The starting design is a 70-residue helical minibinder that rests two helices and a loop against a 3'-5' exonuclease from a Chloroflexota bacterium.

Target sequence: MDFVAIDVETANSARASICQIGVARYTGGVLTDEWVSYIDPEGEFGVWQVQIHGIQASTVEGSPTYSDVVDELYAFLDDSIVVSHSPFDQQAITKSAVRYGVRPPRAQWVDSIVVAKRTWPEHANRGYKLDQMCDQLDYEFEHHDALEDAKAAGHVAISAVKYSGNSLSKWIGGSWA

Starting binder sequence: SLFDKLKDRTRGYDRDDDEEILRELRRLFRKMPREQEAVRRAERRARDNDGEIPYEDLNLLGELFLEALQ

The two are predicted to dock like this:
Amino acid sequence: MDFVAIDVETANSARASICQIGVARYTGGVLTDEWVSYIDPEGEFGVWQVQIHGIQASTVEGSPTYSDVVDELYAFLDDSIVVSHSPFDQQAITKSAVRYGVRPPRAQWVDSIVVAKRTWPEHANRGYKLDQMCDQLDYEFEHHDALEDAKAAGHVAISAVKYSGNSLSKWIGGSWA
Amino acid sequence: SLFDKLKDRTRGYDRDDDEEILRELRRLFRKMPREQEAVRRAERRARDNDGEIPYEDLNLLGELFLEALQ
Repeated sequence: MDFVAIDVETANSARASICQIGVARYTGGVLTDEWVSYIDPEGEFGVWQVQIHGIQASTVEGSPTYSDVVDELYAFLDDSIVVSHSPFDQQAITKSAVRYGVRPPRAQWVDSIVVAKRTWPEHANRGYKLDQMCDQLDYEFEHHDALEDAKAAGHVAISAVKYSGNSLSKWIGGSWA
Repeated sequence: SLFDKLKDRTRGYDRDDDEEILRELRRLFRKMPREQEAVRRAERRARDNDGEIPYEDLNLLGELFLEALQ
């Protein structure tokens, strides 16, 4: 199974305020490449967001902007199944592409929360948060940065494919019945 | 904790927890009229959004939560 896992952090309530991106490429179910960068959101950092992830204006001083990283980021995302743990990351990437006047990546998006709910409906009372899923799957996880969060989402996806026998392509586009 | 629920929800996780988050915030802000108004606004907007608190409202509620702890 081949896919890319992604996680982003945002600086404020605007979806286009990305301040960190982490991506992990899986080939044949094995991690084969990874990339992480702080991103200068070119805007203010909200106190709630800083409280959540610890990234503040001084953290991203000298970092590239979204448009500066498009070539490297899209080398991961283009022509790939891209897994994130919620629709938030797709929305943030899409809005950032609009903000900076670049095309969106050619990605087919999969939400690992939806995958988990369809694969393990009996876990509804234990929850489908990333850390809750990792506990339930015995995957050691602590929130550190976007790359570690991306790898955790990738593990959820790998585990669901192995458990169900379904391919990730079944869950592309959020088309659910 | 309410902090953890708000944090996780702001990260885009656990949309199913929103009713509980709003209930806990109503209790926290019981004697704080401005903050209660923000909760009621979020409740109304969630009803128009398939039961899910909009992202802008989550950020405001998080800020108000931090202020209430100080």

Every structure and binding effect described here comes from computation, not experiment.

On binder helix 1, F3, L6, K7 and T10 gather around target W48, Q51 and I52. Binder D8 forms a salt bridge with target K129, and binder R11 pairs with target E9 and D149. In the following loop, Y13 lies against target H85, K129 and L130, while D14 and D16 pair with target lysines. On helix 4, Y55 and N59 hydrogen-bond to target Q49, and E63 and L66 lean on target V47. Each variant makes one or more swaps in the current lead, the best design so far.

Q: Is the F3Y/K5N/D17E variant predicted to be the better binder?

A: No, it is predicted to be comparable, and the starting design remains the current lead. Tyrosine keeps the ring of binder F3 against target W48 and Q51 and adds a hydrogen bond to Q51, with no evident net benefit. Binder N5 only grazes target K129, loop position 17 stays out of steady contact, and binder Y55 loses touch with target R15.

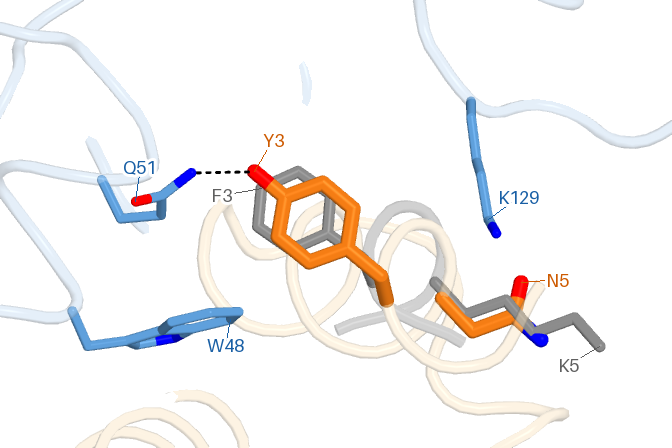
F3Y and K5N near target W48, Q51 and K129, with old side chains gray, new ones orange and target residues blue. In every panel, a dashed line is a polar contact in that particular model; the description keeps to bonds found in a majority of the models.

Q: Does L6F sacrifice binding strength?

A: Yes, predicted strength falls sharply, so leucine stays. Binder L6 sits on helix 1 against target W48, and with phenylalanine there the binder cannot be placed reliably. Both residues are hydrophobic, which suggests that the larger, rigid ring is a poor fit for the space.

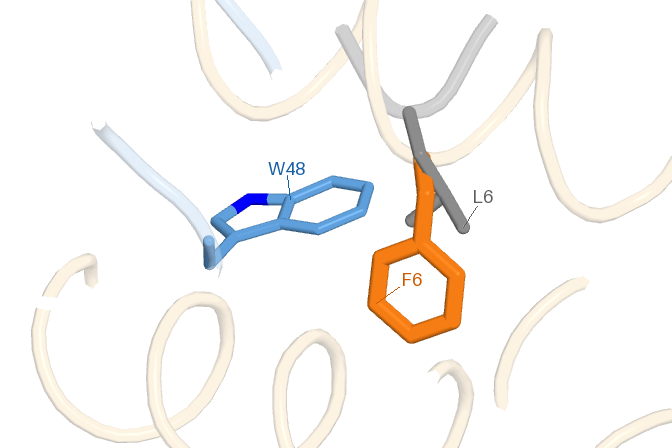
L6F beside target W48.

Q: What is the expected binding outcome of Y13K/L66F?

A: Probably diminished binding, and neither swap is kept. In the binder loop, lysine gains a salt bridge to target D7 and still touches L130, but gives up the tyrosine's contacts with H85 and K129. On helix 4, F66 meets target V47, W48 and Q51 just as leucine does. New contacts from binder G12 to target S86 and binder F65 to target W48 evidently fail to compensate. Either swap could be responsible.

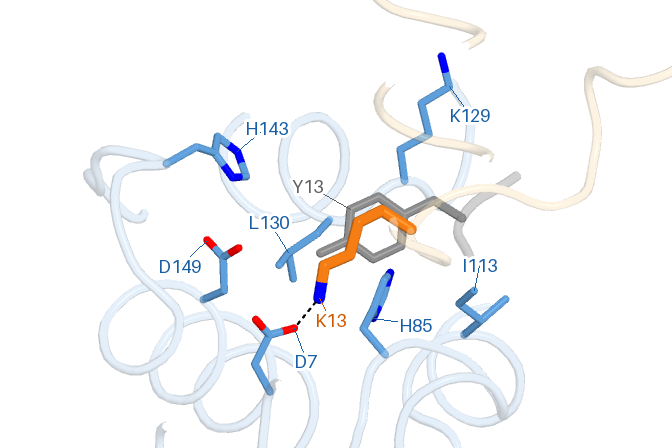
Y13K among target residues including D7, H85, K129 and L130.

Q: Is R11A/R15K/N59I harmful or helpful to the complex?

A: Neither; the prediction is roughly neutral, and the current lead stands. Binder A11 loses the salt bridges to target E9 and D149 and the contacts with I52 and H143, while its backbone bonds to target S86. Binder K15 lets go of target P87. Binder I59 rests on target S13 and Q49, but neither it nor Y55 now hydrogen-bonds to Q49. Either these polar links contribute little, or a gain from one swap masks a loss from another.

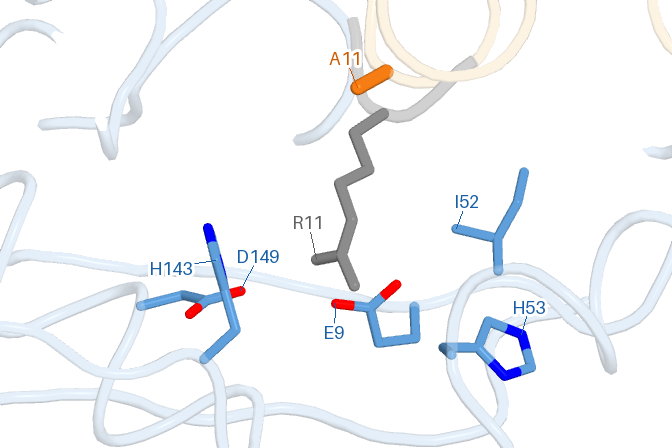
R11A with target E9, I52, H53, H143 and D149.

Q: Is the D14A variant predicted to bind better?

A: No, it is predicted to bind about as well, and it is not adopted. This loop position still touches target K129 but loses its salt bridge. The charge may be dispensable because binder D8 pairs with the same lysine.

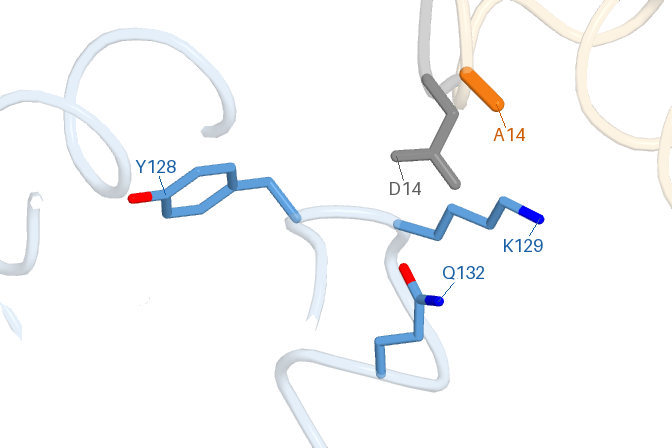
D14A near target Y128, K129 and Q132.

Q: Does D14E/L66D sacrifice binding strength?

A: Yes, modelled strength drops, and the variant is set aside. Binder E14 touches target K129 without a salt bridge, D66 only brushes target V47 and Q51 and leaves W48, and Y55 loses its hydrogen bond to target Q49. Since D14A tolerates losing the same bridge, the likelier cause is a short, charged aspartate replacing leucine on a largely nonpolar patch.

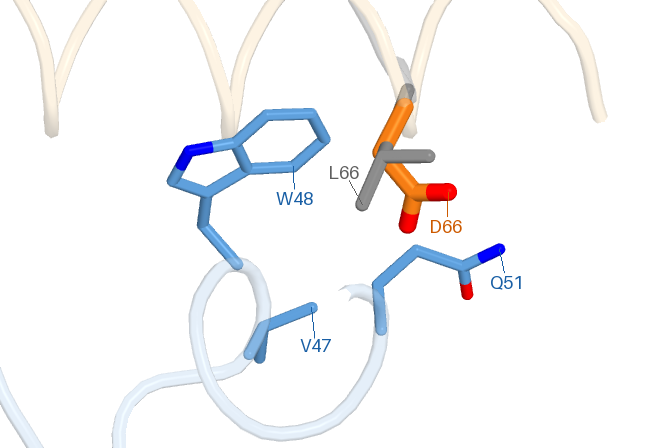
L66D with target V47, W48 and Q51.

Q: What is the expected binding outcome of L25F?

A: Probably unchanged binding, so the current lead stays. Position 25 is on binder helix 2, and neither side chain makes lasting contact with the target, which fits the neutral result.

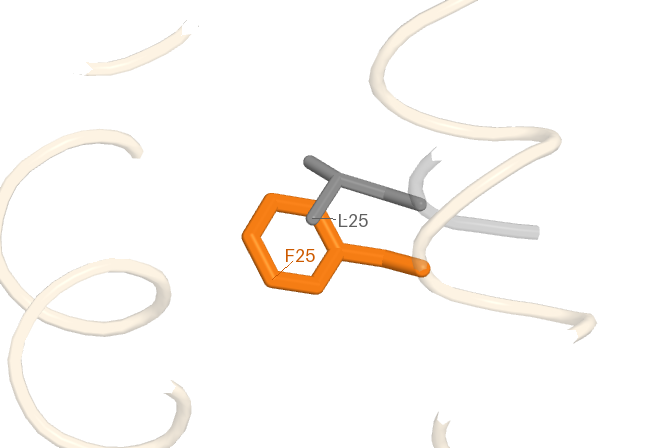
L25F, with no target residue near enough to draw.

Q: Is K7L/E63R harmful or helpful to the complex?

A: It is predicted to be harmful and is dropped. In the current lead, K7 on helix 1 lies against target I52, and E63 on helix 4 against target V47. The variant removes one charge and reverses another, but it yields no trustworthy bound arrangement, so the contacts cannot show which swap matters.

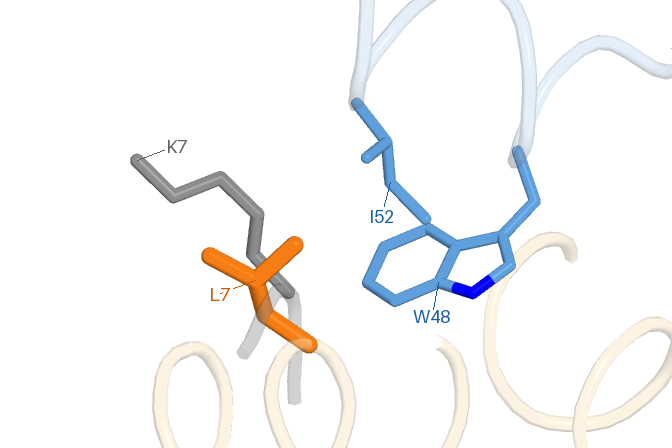
K7L near target W48 and I52.

Q: Is the R11H/D16K variant predicted to be the better binder?

A: No, it is predicted to be worse and is not kept. Its placement on the target is uncertain. Histidine is shorter than binder R11 and mostly uncharged, so it is ill suited to pairing with target E9 and D149. D16K puts a positive charge where the binder loop had a salt bridge to target K117. Repulsion there is plausible, especially as the variant containing R11A holds up, but neither swap is tested alone.

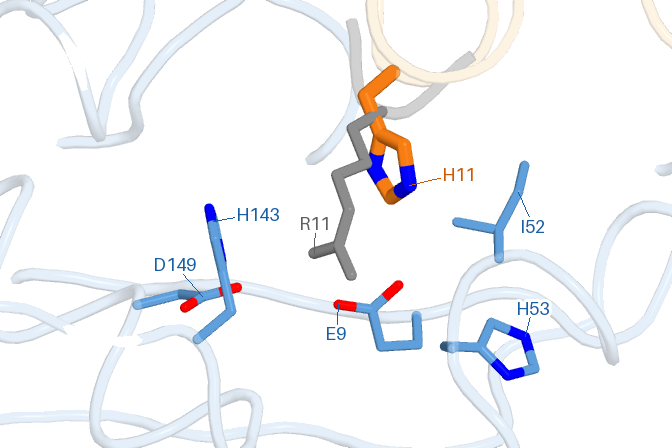
R11H with target E9, I52, H53, H143 and D149.

Q: Does D50G/N59V sacrifice binding strength?

A: No, predicted strength improves, and this variant becomes the current lead. On helix 4, valine gives up the asparagine's hydrogen bond to target Q49, keeps touching S13 and reaches W48. Binder R11 and Y13 gain contacts with target S86, and Y55 bonds to the backbone of target N12, though R11 slips off target I52. A small hydrophobic residue may seat the helix better. Loop position 50 has no steady target contact, but glycine could still help indirectly.

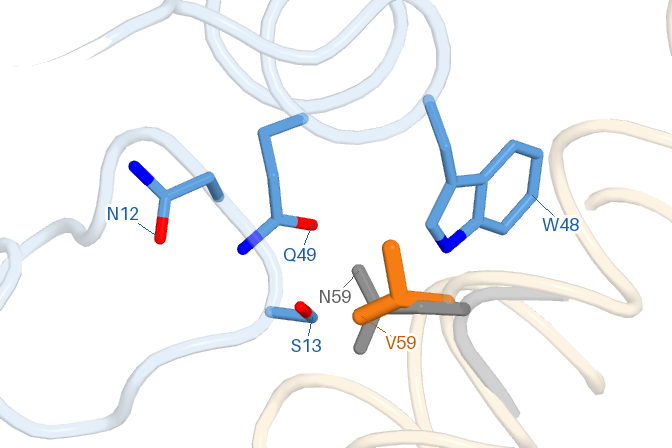
N59V among target N12, S13, W48 and Q49.

Q: What is the expected binding outcome of F3L?

A: Probably unchanged binding, and F3 is retained. Leucine still covers target W48 but loses Q51, while binder K7 now touches both. Binder R11 gains a hydrogen bond to the backbone of target I52, and Y13 leaves target S86. Together with the tyrosine variant, this suggests that several bulky side chains can serve at position 3.

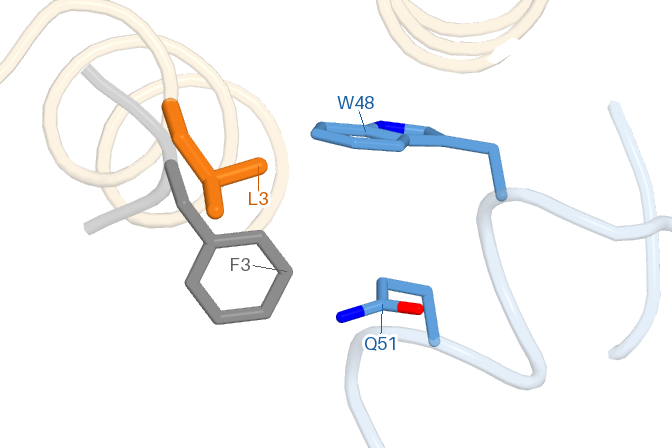
F3L beside target W48 and Q51.

Q: Is E63G harmful or helpful to the complex?

A: Neither; the computed effect is roughly neutral, and the swap is not carried forward. Binder E63 leans on target V47, whereas glycine only skims V47 and W48. A glutamate with no charged partner on the target apparently adds little here.

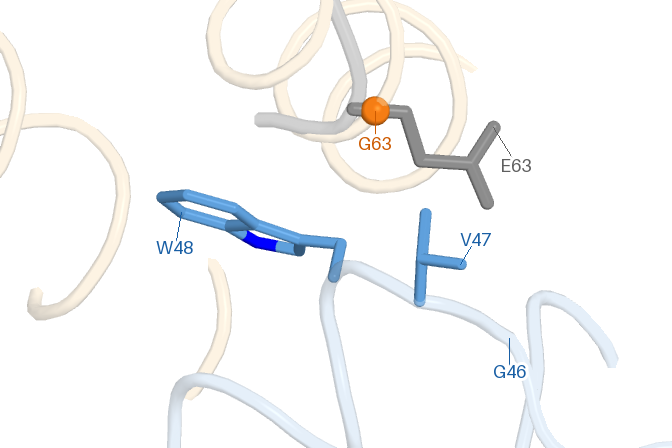
E63G near target G46, V47 and W48.

Q: Is the E56K variant predicted to bind better?

A: No, the prediction is comparable, leaving the current lead in place. On helix 4, lysine settles against target S13, which glutamate hardly reaches. Binder R11 regains target I52, but both it and Y13 lose target S86. The neighbouring serine is uncharged, which may explain why reversing the charge matters so little.

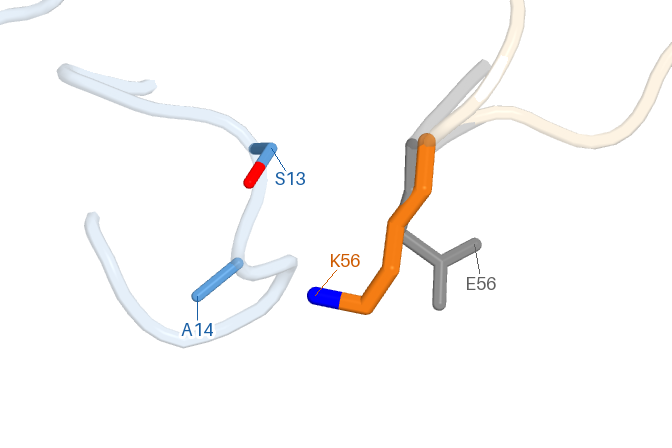
E56K beside target S13 and A14.

Q: Does Y13E/R27E/F65Y sacrifice binding strength?

A: No, strength is predicted to improve, and all three swaps enter the current lead. Binder Y13 spreads over target H85, S86, I113, K129 and L130. Glutamate covers less, but lies against the positive K129 and hydrogen-bonds to the backbone of L130, at the price of approaching the negative target D131. Position 27 on binder helix 2 stays out of steady contact, and position 65 on helix 4 only grazes target W48 with either ring. The new hydrogen bond is the most visible explanation, though the credit cannot be assigned to one swap.

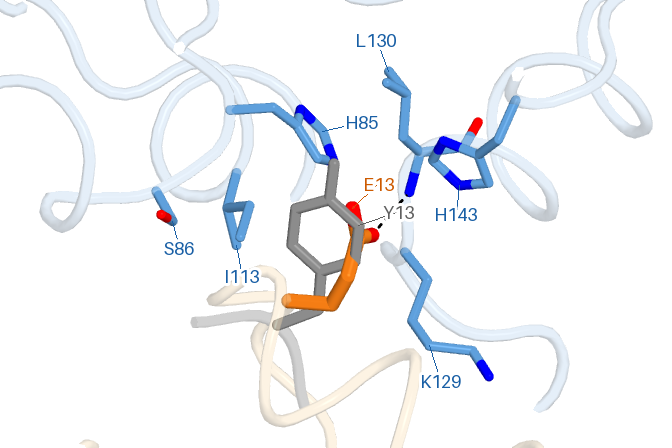
Y13E among target residues including H85, S86, K129 and L130.

Q: What is the expected binding outcome of D8N/T10L?

A: Probably greatly diminished binding, and both swaps are discarded. On helix 1, binder D8 forms a salt bridge with target K129, while binder T10 hydrogen-bonds to target W48 and nestles against it and I52. Asparagine lacks the charge, and leucine is bulkier than threonine and has no hydroxyl. Either change could be costly, but no dependable model of the complex emerges to tell them apart.

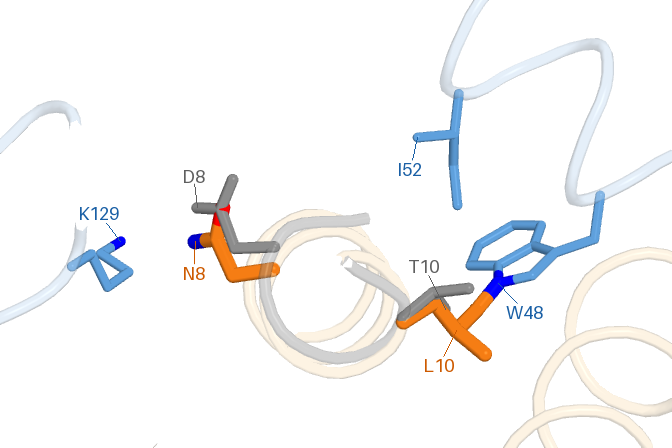
T10L and D8N with target W48, I52 and K129.

Q: Is R15A harmful or helpful to the complex?

A: Neither; it is modelled as roughly neutral, and arginine stays. In the current lead this binder loop residue has no stable target contact, and alanine makes none either. Binder V59 loses touch with target W48 at no apparent cost.

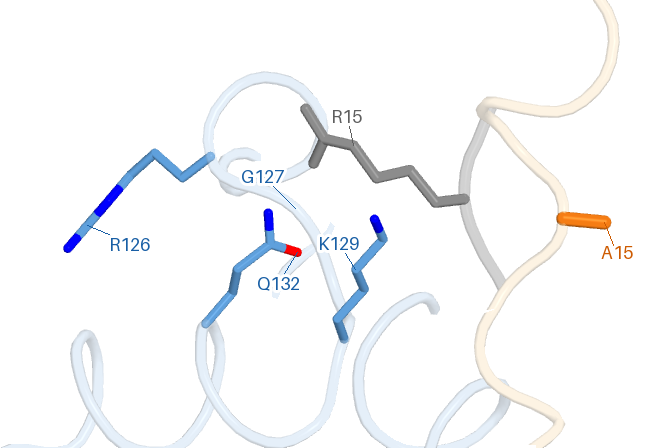
Binder swap R15A near target R126, G127, K129 and Q132.

Q: Is the D18A variant predicted to be the better binder?

A: Yes, it is predicted to be better, and it becomes the current lead. Neither residue at this helix 2 position holds a contact with the target, so contacts do not explain the gain. Alanine favors helices and removes a charge from a very acidic stretch, so it may steady the binder's own fold.

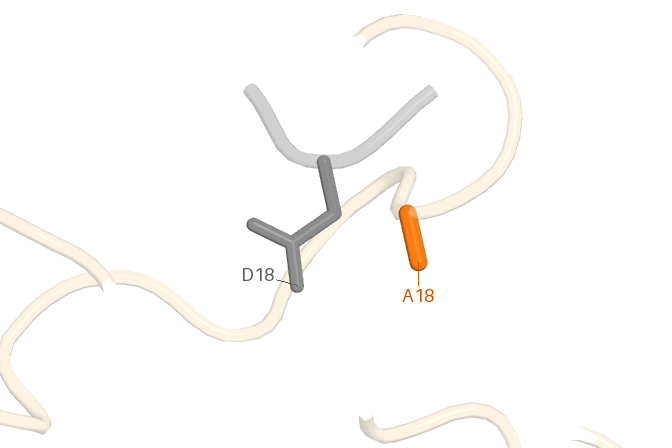
D18A, with no target residue near enough to draw.

The best design overall carries Y13E/D18A/R27E/D50G/N59V/F65Y. It is predicted to bind far better than the starting design, and its interface is modelled with confidence.

Final binder sequence: SLFDKLKDRTRGEDRDDAEEILRELRELFRKMPREQEAVRRAERRARDNGGEIPYEDLVLLGELYLEALQ

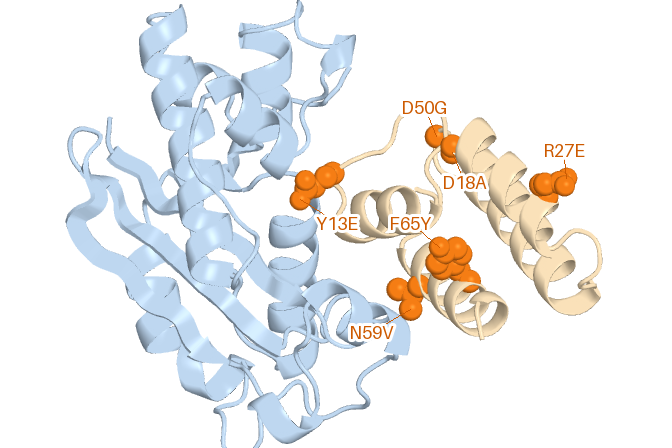
The whole final complex, with the target pale blue, the binder pale orange and side chains that differ from the start as orange spheres.

Q: What does this target want from a binder?

A: The predictions favor well-fitted, mostly nonpolar cover for target V47, W48, Q51 and I52. That means leucine at binder positions 6 and 66, a bulky residue such as phenylalanine or leucine at 3, and a small hydrogen-bonding threonine at 10. Valine at 59, beside target S13 and Q49, belongs to an improved variant.

Around that patch, the favored design places acidic D8 and E13 by target K129, with E13 bonding to the target backbone at L130. Binder R11 pairs with target E9 and D149, although one variant does without those bridges. Binder Y55 hydrogen-bonds to target T10, N12 and Q49, but is never swapped, so its importance is untested. Away from direct contact, the predictions favor alanine at 18, and they are indifferent to the single swaps at binder positions 14, 15, 25, 56 and 63.

The clearest thing to avoid is phenylalanine at position 6. With less certainty, because the swaps come in pairs, the predictions also disfavor aspartate at 66, lysine at 13 or 16, K7L with E63R, and especially the joint replacement of binder D8 and T10.